Researcher: A leucine in a strand near the N-terminus stands out on our target, dihydropteroate synthase from Nonomuraea, because the starting nanobody pairs with its backbone.

The target sequence is: MSPALVTPGAPWEPDWVQAHTPSEAARLSAEGRTALVRLPGQLDAALAAASVFRWHGATIFVTEHTDQVGLAVEMTDCLAGRRPPALTRRGLA

The starting nanobody is: QVQLVESGGGLVQTGGSLRLSCAASGRTLSTYNMGWFRQAPGKEREFVSSINRSGDSTFYANSVKGRFTISRDNAKNTVYLQMNSLKAEDTAVYYCAASSRRFYTIYDEKGYDYWGQGTQVTVSS

How does it sit?

Modeller: Everything here is computed rather than measured, with outcomes judged from predicted structures. Numbering is sequential along each chain, not by an antibody scheme. In the binder's CDR3, Tyr104 and Ile106 make backbone hydrogen bonds with that leucine, target Leu5, while Arg101 and Arg102 form salt bridges with target Asp67 and Glu74. In CDR2, Phe59 rests against target Glu13 and Trp16.

Researcher: Is the binder edit Tyr107Phe tolerated without loss of affinity?

Modeller: No, predicted affinity is lost. Tyr107 in CDR3 lies against target Val6, Ala10 and Pro11, and the mutant has no reliable pose. Only a hydroxyl is removed, so it may matter, though these contacts don't show why.

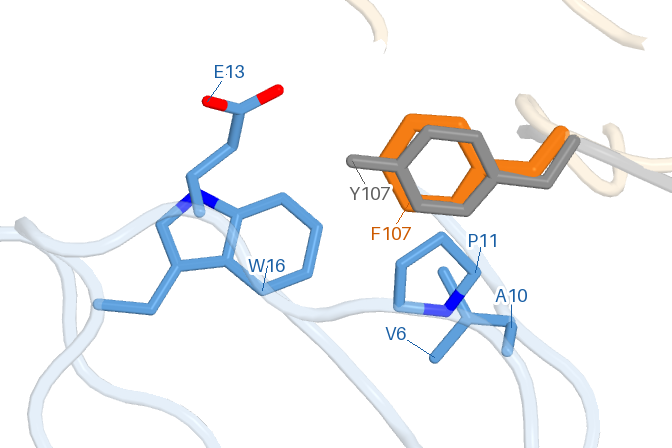
Tyr107Phe near target Val6, Ala10 and Pro11, with the old side chain gray, the new one orange and target residues blue. Dashes in these pictures mark polar contacts in a single prediction; the description keeps to bonds found in a majority of the models.

Researcher: Ser57Thr and the starting design bind about equally. True or false?

Modeller: True, as predicted. This CDR2 position trades a brush with target Ser2 for one with Met1, and binder Tyr104 stops packing against target Ala4. The extra methyl seems to add little, so we keep serine.

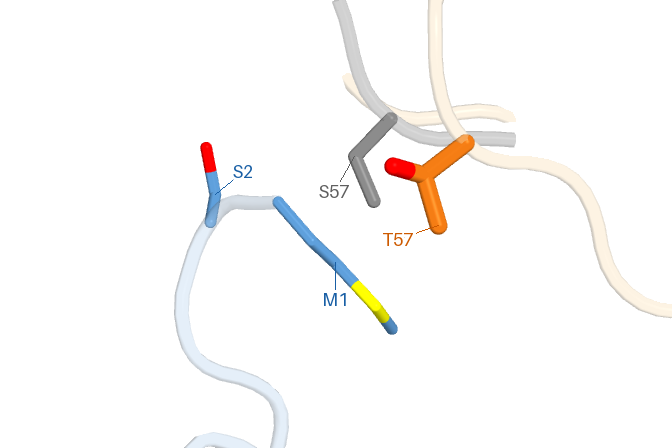
Ser57Thr beside target Met1 and Ser2.

Researcher: In what direction, if any, would Phe59Trp+Ile106Trp+Tyr107Lys move binding?

Modeller: Downward, by prediction, with no dependable pose. All three original residues pack against the target, Ile106 on Ala4, Val6 and Trp16. Two tryptophans may crowd that surface, and lysine removes an aromatic face, but the effects can't be separated.

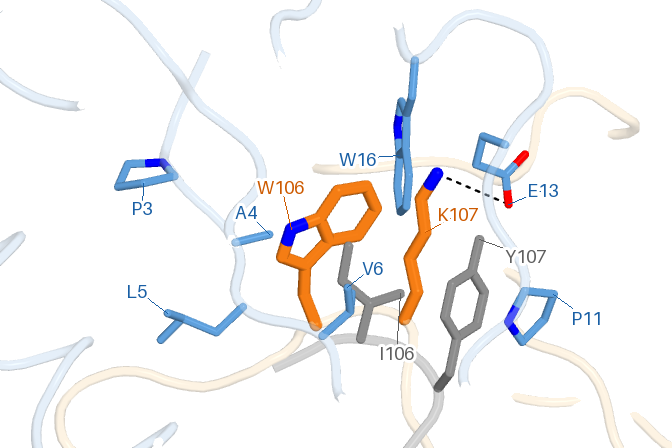
Ile106Trp and Tyr107Lys near target Ala4, Val6, Pro11 and Trp16.

Researcher: Can you tell me whether Asp108Thr damages the interface?

Modeller: It doesn't; predicted binding benefits, and this mutant becomes the working design. Neither residue at this CDR3 position touches the target steadily, so contacts don't explain the gain. Removing a charge might help the loop indirectly.

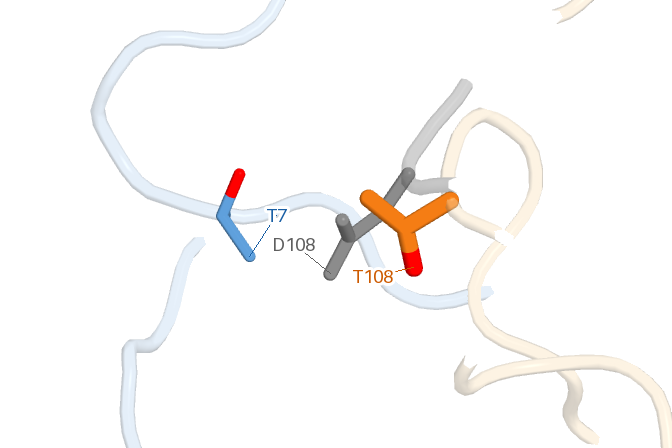
Asp108Thr near target Thr7.

Researcher: Suppose Tyr107Asp were present. Would this be a poorer binder?

Modeller: No, it is predicted to be about as good. In the working design, Tyr107 covers target Val6, Ala10, Pro11 and Trp16 and hydrogen-bonds to Glu13. Aspartate keeps Ala10 and bonds to the side chain and backbone of target Thr7. The new bonds apparently offset the lost ring. Tyrosine stays.

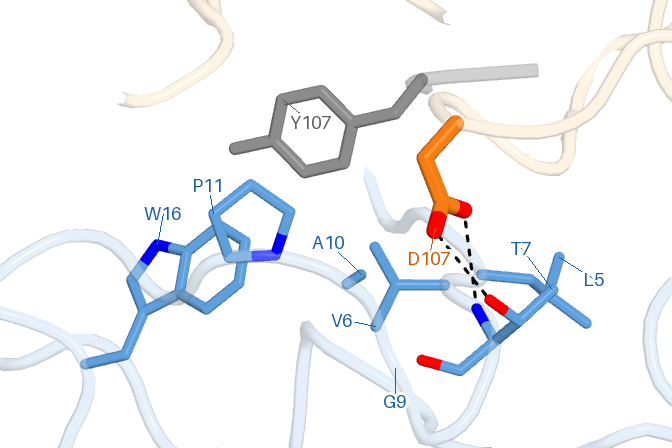
Tyr107Asp among target Val6, Thr7, Ala10, Pro11 and Trp16.

Researcher: Is Phe103Val tolerated?

Modeller: Yes, and predicted affinity improves greatly, so we carry it forward. Phe103 in CDR3 touches target Pro3, Val73 and Glu74. Valine keeps those and adds Ala4, Leu5 and Gly70. A compact, branched side chain probably settles between the target's strand and helix better than a ring does.

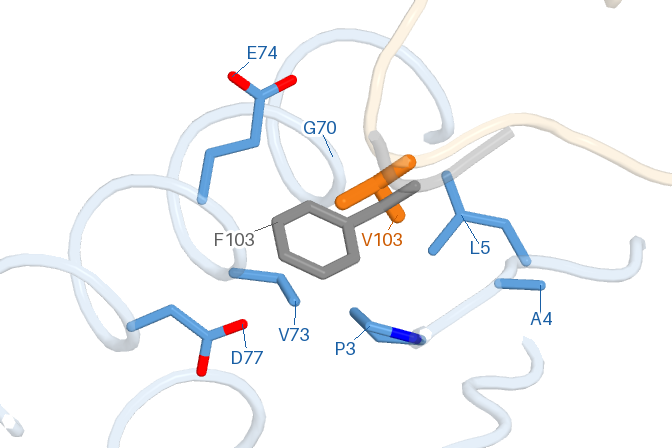
Phe103Val among target Pro3, Leu5, Gly70, Val73 and Glu74.

Researcher: Ser57Leu+Tyr104Ile+Thr105Gly binds about as well as the working design. True or false?

Modeller: False; it is predicted to bind far worse and finds no convincing pose. Ser57 has no steady contact, but in CDR3 Tyr104 pairs with target Leu5, and Thr105 packs against Leu5 and Thr66. This combination may unsettle the pairing, though no single edit can be blamed.

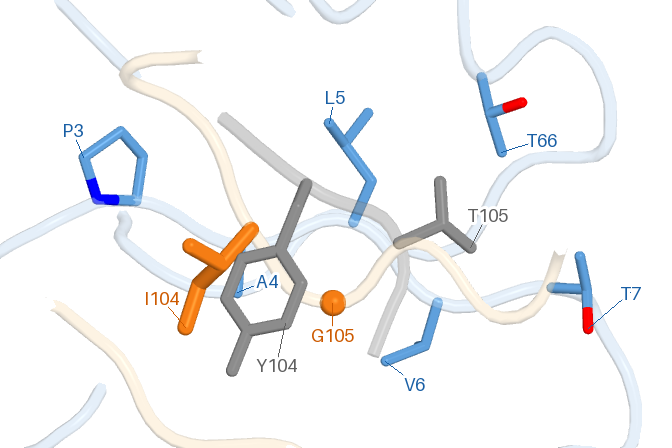
Tyr104Ile and Thr105Gly near target Leu5 and Thr66.

Researcher: Which way, if any, would Val103Leu+Tyr107Asp+Thr108Ser move binding?

Modeller: Predicted binding stays put, as does the working design. Leucine meets the same target residues as valine, aspartate again bonds to target Thr7, and serine grazes it. Binder Tyr60 and Lys65 gain hydrogen bonds to target Glu13 and Trp12, while binder Arg101 loses its salt bridge. Gains and losses may cancel.

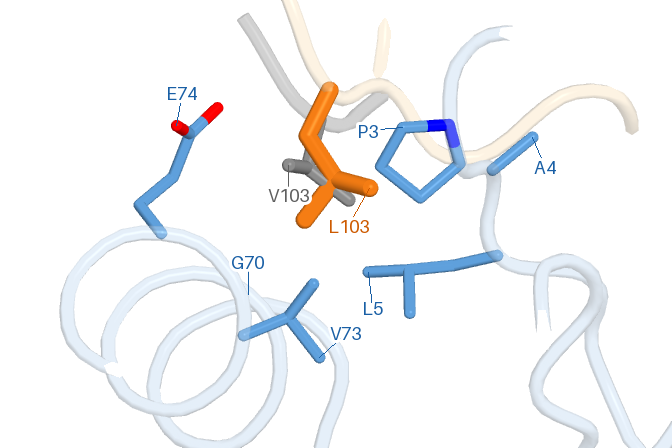
Val103Leu among target Pro3, Leu5, Gly70 and Val73.

Researcher: Does Ser54Asn+Tyr104Ile+Thr105Val damage the interface?

Modeller: No, predicted binding benefits, and we adopt all three. Ile104 keeps the backbone bond to target Leu5 and adds packing on Ala4. Val105 retains threonine's contacts, and Asn54 in CDR2 now brushes target Ser2 and Arg83. Binder Asp56 and Arg101 gain hydrogen bonds, although Arg101 loses its salt bridge and Phe59 loses some packing. Branched hydrophobic residues plausibly suit the strand pairing, but the credit belongs to the set.

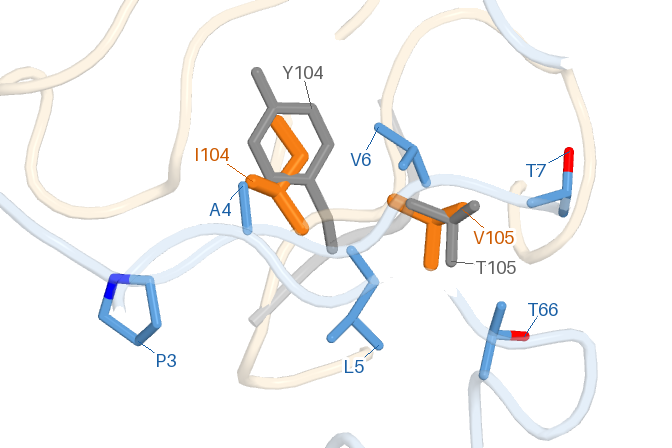
Tyr104Ile and Thr105Val near target Ala4, Leu5 and Thr66.

Researcher: Suppose we add Ser57Leu+Val105Gly+Tyr107Asp. Is the binder poorer?

Modeller: No, it is predicted to be better, and becomes the working design. The pose shifts. Leu57 packs against target Met1, where serine only grazed, and Gly105 largely lets go of Leu5 and Thr66. Asp107 exchanges tyrosine's bond to target Glu13 for bonds to Thr7. Binder Phe59 gains target Val6 and Ala10, while Asp56 and Arg101 lose their hydrogen bonds. Leu57, Ile104 and Gly105 fared badly together earlier, so the accompanying Asn54 and Asp107 seem to change how they fit.

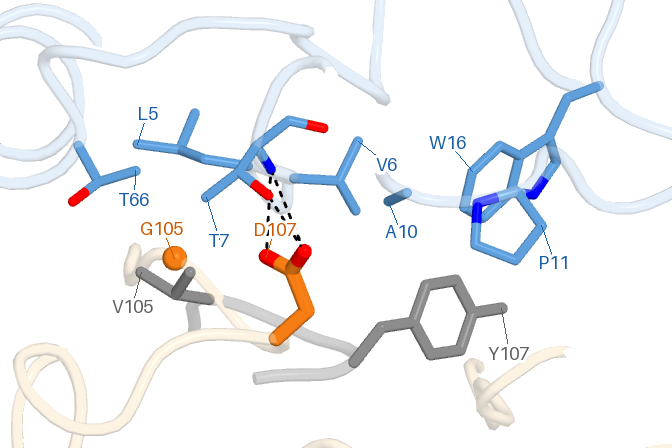
Val105Gly and Tyr107Asp near target Leu5, Val6, Thr7 and Thr66.

Researcher: Is Phe59Leu+Ile104Val+Asp107Gly tolerated without loss of affinity?

Modeller: No, predicted affinity falls sharply, and no pose is trustworthy. Phe59 spans target Val6, Ala10, Pro11, Glu13 and Trp16, a patch leucine may cover poorly. Valine could in principle keep the backbone bond to Leu5, but glycine has no side chain to offer Thr7. The loss may have several causes.

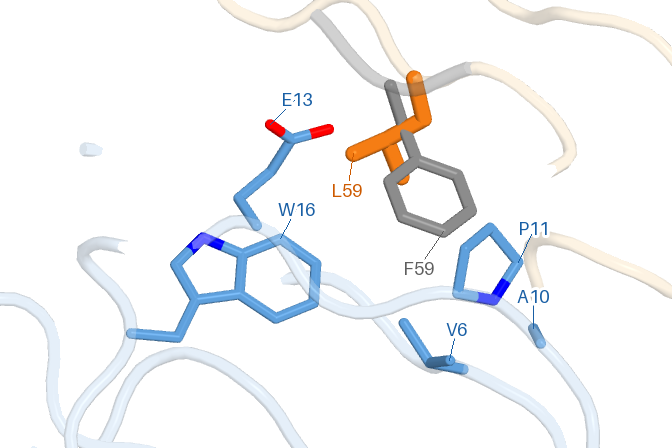
Phe59Leu near target Val6, Ala10, Pro11, Glu13 and Trp16.

Researcher: Arg102Gln+Val103Leu+Gly105Met binds about as well as the working design. True or false?

Modeller: False; predicted binding is far worse. Gln102 still touches target Glu74 and adds a hydrogen bond to Arg83. Leu103 swaps target Glu74 for Ala4, Met105 packs against Leu5 and Thr66, and binder Asp56 leaves target Met1. These contacts don't explain so large a drop, though losing a positive charge beside Glu74 may contribute.

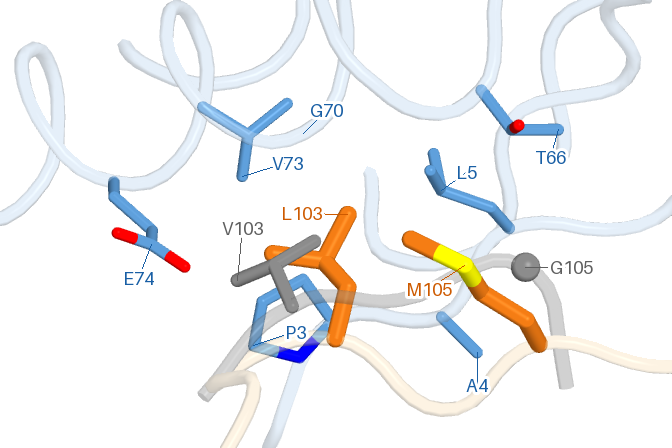
Val103Leu and Gly105Met near target Leu5, Thr66, Val73 and Glu74.

Researcher: In what direction would Asp107Ile move binding?

Modeller: Steeply downward in the prediction, with no reliable pose. Isoleucine might pack against target Val6 as aspartate does, but its side chain cannot hydrogen-bond to Thr7. Packing alone appears insufficient here.

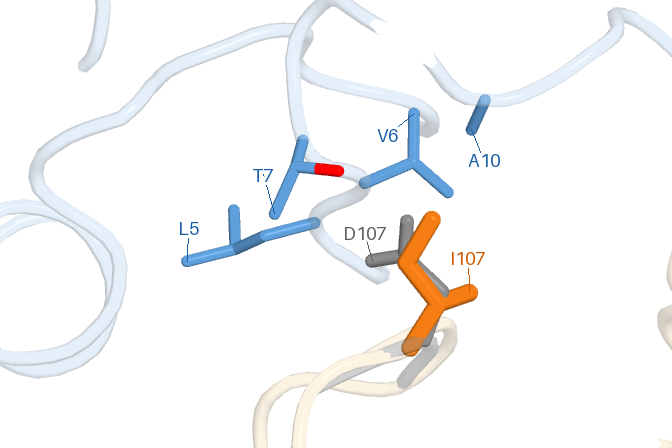
Asp107Ile, laid onto the earlier design's pose, beside target Val6 and Thr7.

Researcher: Does Leu57Asp damage the interface?

Modeller: Yes, predicted binding suffers. Aspartate still contacts target Met1 and gains a hydrogen bond to the Ser2 backbone, but binder Asp56 loses its hold on Met1. A second carboxylate beside Asp56 probably suits that greasy methionine less well than leucine.

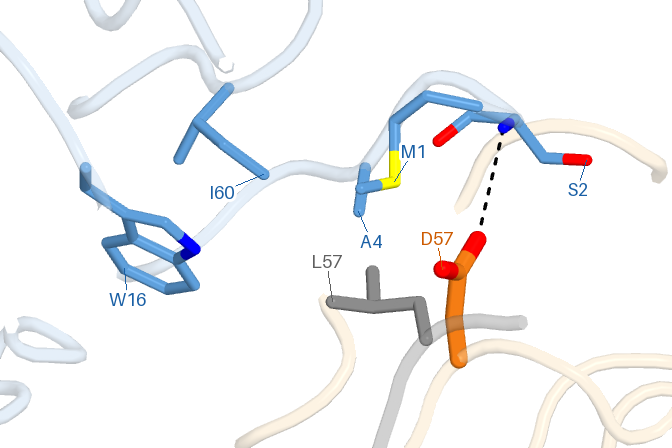
Leu57Asp beside target Met1 and Ser2.

Researcher: Suppose Leu57Phe were present. Would the binder be poorer?

Modeller: Yes, far poorer by prediction. The ring also packs against target Met1, but the pose moves. Binder Asn54, Asp56 and Phe59 lose contacts with target Ser2, Met1 and Ala10, respectively, and new ones from binder Lys65 and Arg101 apparently don't compensate. Shape seems to matter as well as hydrophobicity.

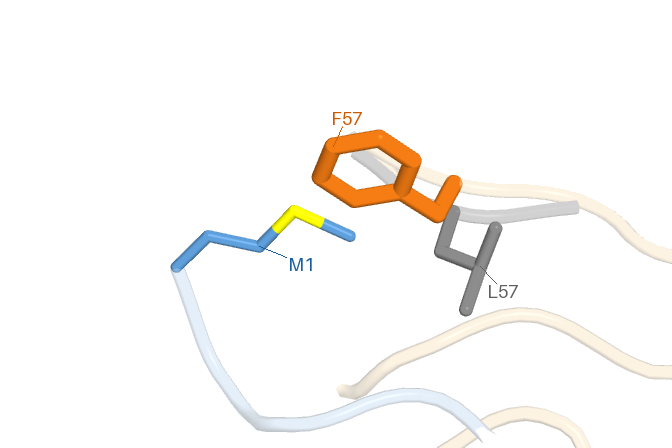
Leu57Phe beside target Met1, with the old binder laid onto the new pose.

Researcher: Is Asp107Ser tolerated?

Modeller: No, much of the predicted affinity is lost, and the pose becomes uncertain. Serine is polar, but probably lacks the reach and paired oxygens that suit aspartate to both the side chain and backbone of target Thr7.

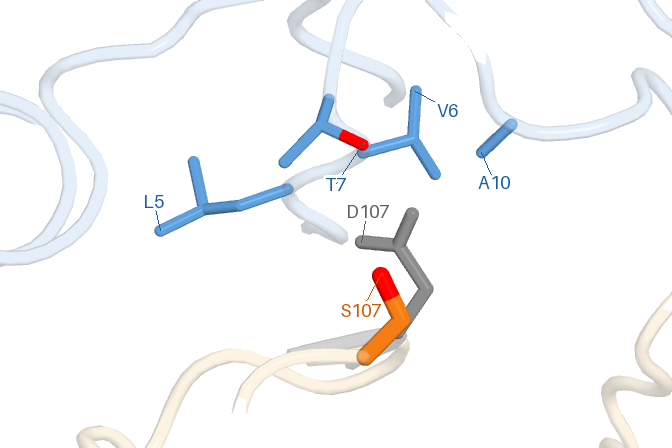
Asp107Ser beside target Val6 and Thr7.

Researcher: Val103Ala and the working design bind about equally. True or false?

Modeller: False; the mutant is predicted to bind far worse, without a credible pose. Valine touches target Pro3, Leu5, Gly70, Val73 and Glu74, and a lone methyl likely leaves that space underfilled. With phenylalanine also behind valine, an intermediate size seems preferred.

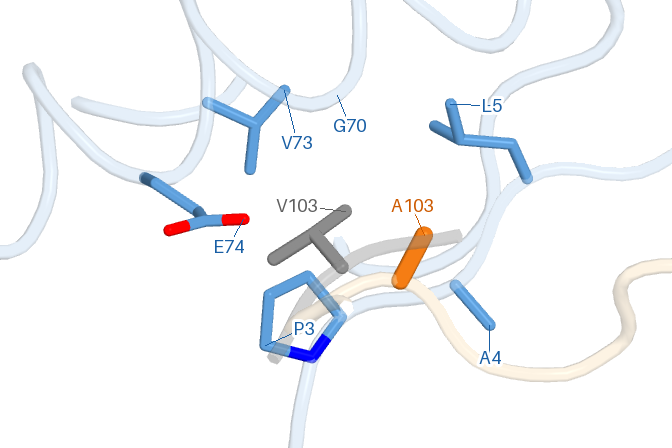
Val103Ala, laid onto the earlier design's pose, among target Pro3, Leu5, Gly70 and Val73.

Researcher: Which way, if any, would Lys110Phe move binding?

Modeller: Far downward, as modelled, with no dependable pose. Lys110 in CDR3 only skims target Glu64, Thr66 and Asp67, so direct contact explains little. Its charge may complement those acidic residues, or the ring may disturb the loop.

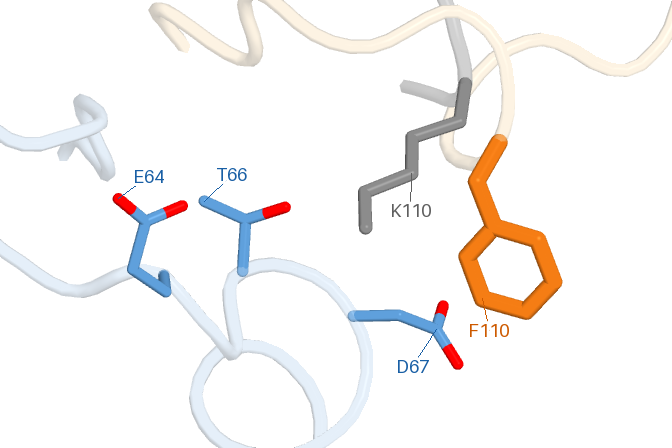
Lys110Phe near target Glu64, Thr66 and Asp67.

Researcher: Which design comes out best overall?

Modeller: The working design, carrying Ser54Asn+Ser57Leu+Phe103Val+Tyr104Ile+Thr105Gly+Tyr107Asp+Asp108Thr. It has a confidently modelled interface and is predicted to bind far better than the start.

Its sequence is: QVQLVESGGGLVQTGGSLRLSCAASGRTLSTYNMGWFRQAPGKEREFVSSINRNGDLTFYANSVKGRFTISRDNAKNTVYLQMNSLKAEDTAVYYCAASSRRVIGIDTEKGYDYWGQGTQVTVSS

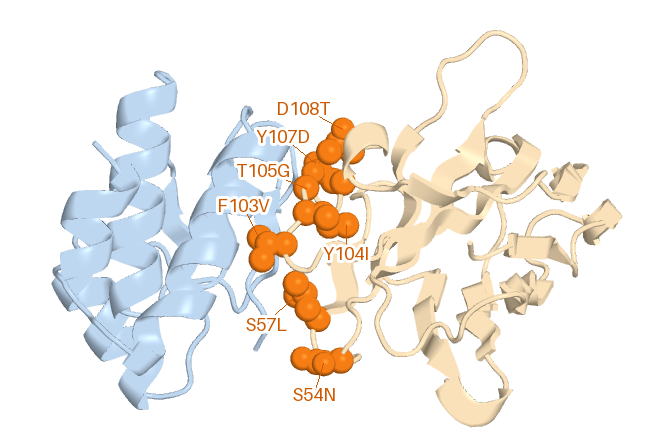
The whole final complex, target pale blue and binder pale orange, with side chains that differ from the start as orange spheres.

Researcher: What does this target want from a binder?

Modeller: The predictions favor a CDR3 that pairs with the backbone of target Leu5, here through Ile104 and Ile106. Binder position 103 wants a medium aliphatic side chain between that strand and the helix bearing Gly70 and Val73. Valine does well, while leucine appears only in combinations, with mixed results. In the final pose, binder position 107 wants aspartate to grip target Thr7, with Thr108 packing alongside.

In CDR2, the predictions favor leucine at 57 against target Met1 and retain Phe59 across the patch from target Val6 to Trp16. Positive residues face the target's acids: Lys65 at Glu13, Arg101 at Asp67, Arg102 at Glu74 and Lys110 near Glu64. Of these, only Lys110 is changed on its own.

They argue against alanine or phenylalanine at binder position 103, isoleucine or serine in place of Asp107, aspartate or phenylalanine at 57, and phenylalanine at 110. Gly105 does well only in some combinations, so judge it together with the rest of the interface.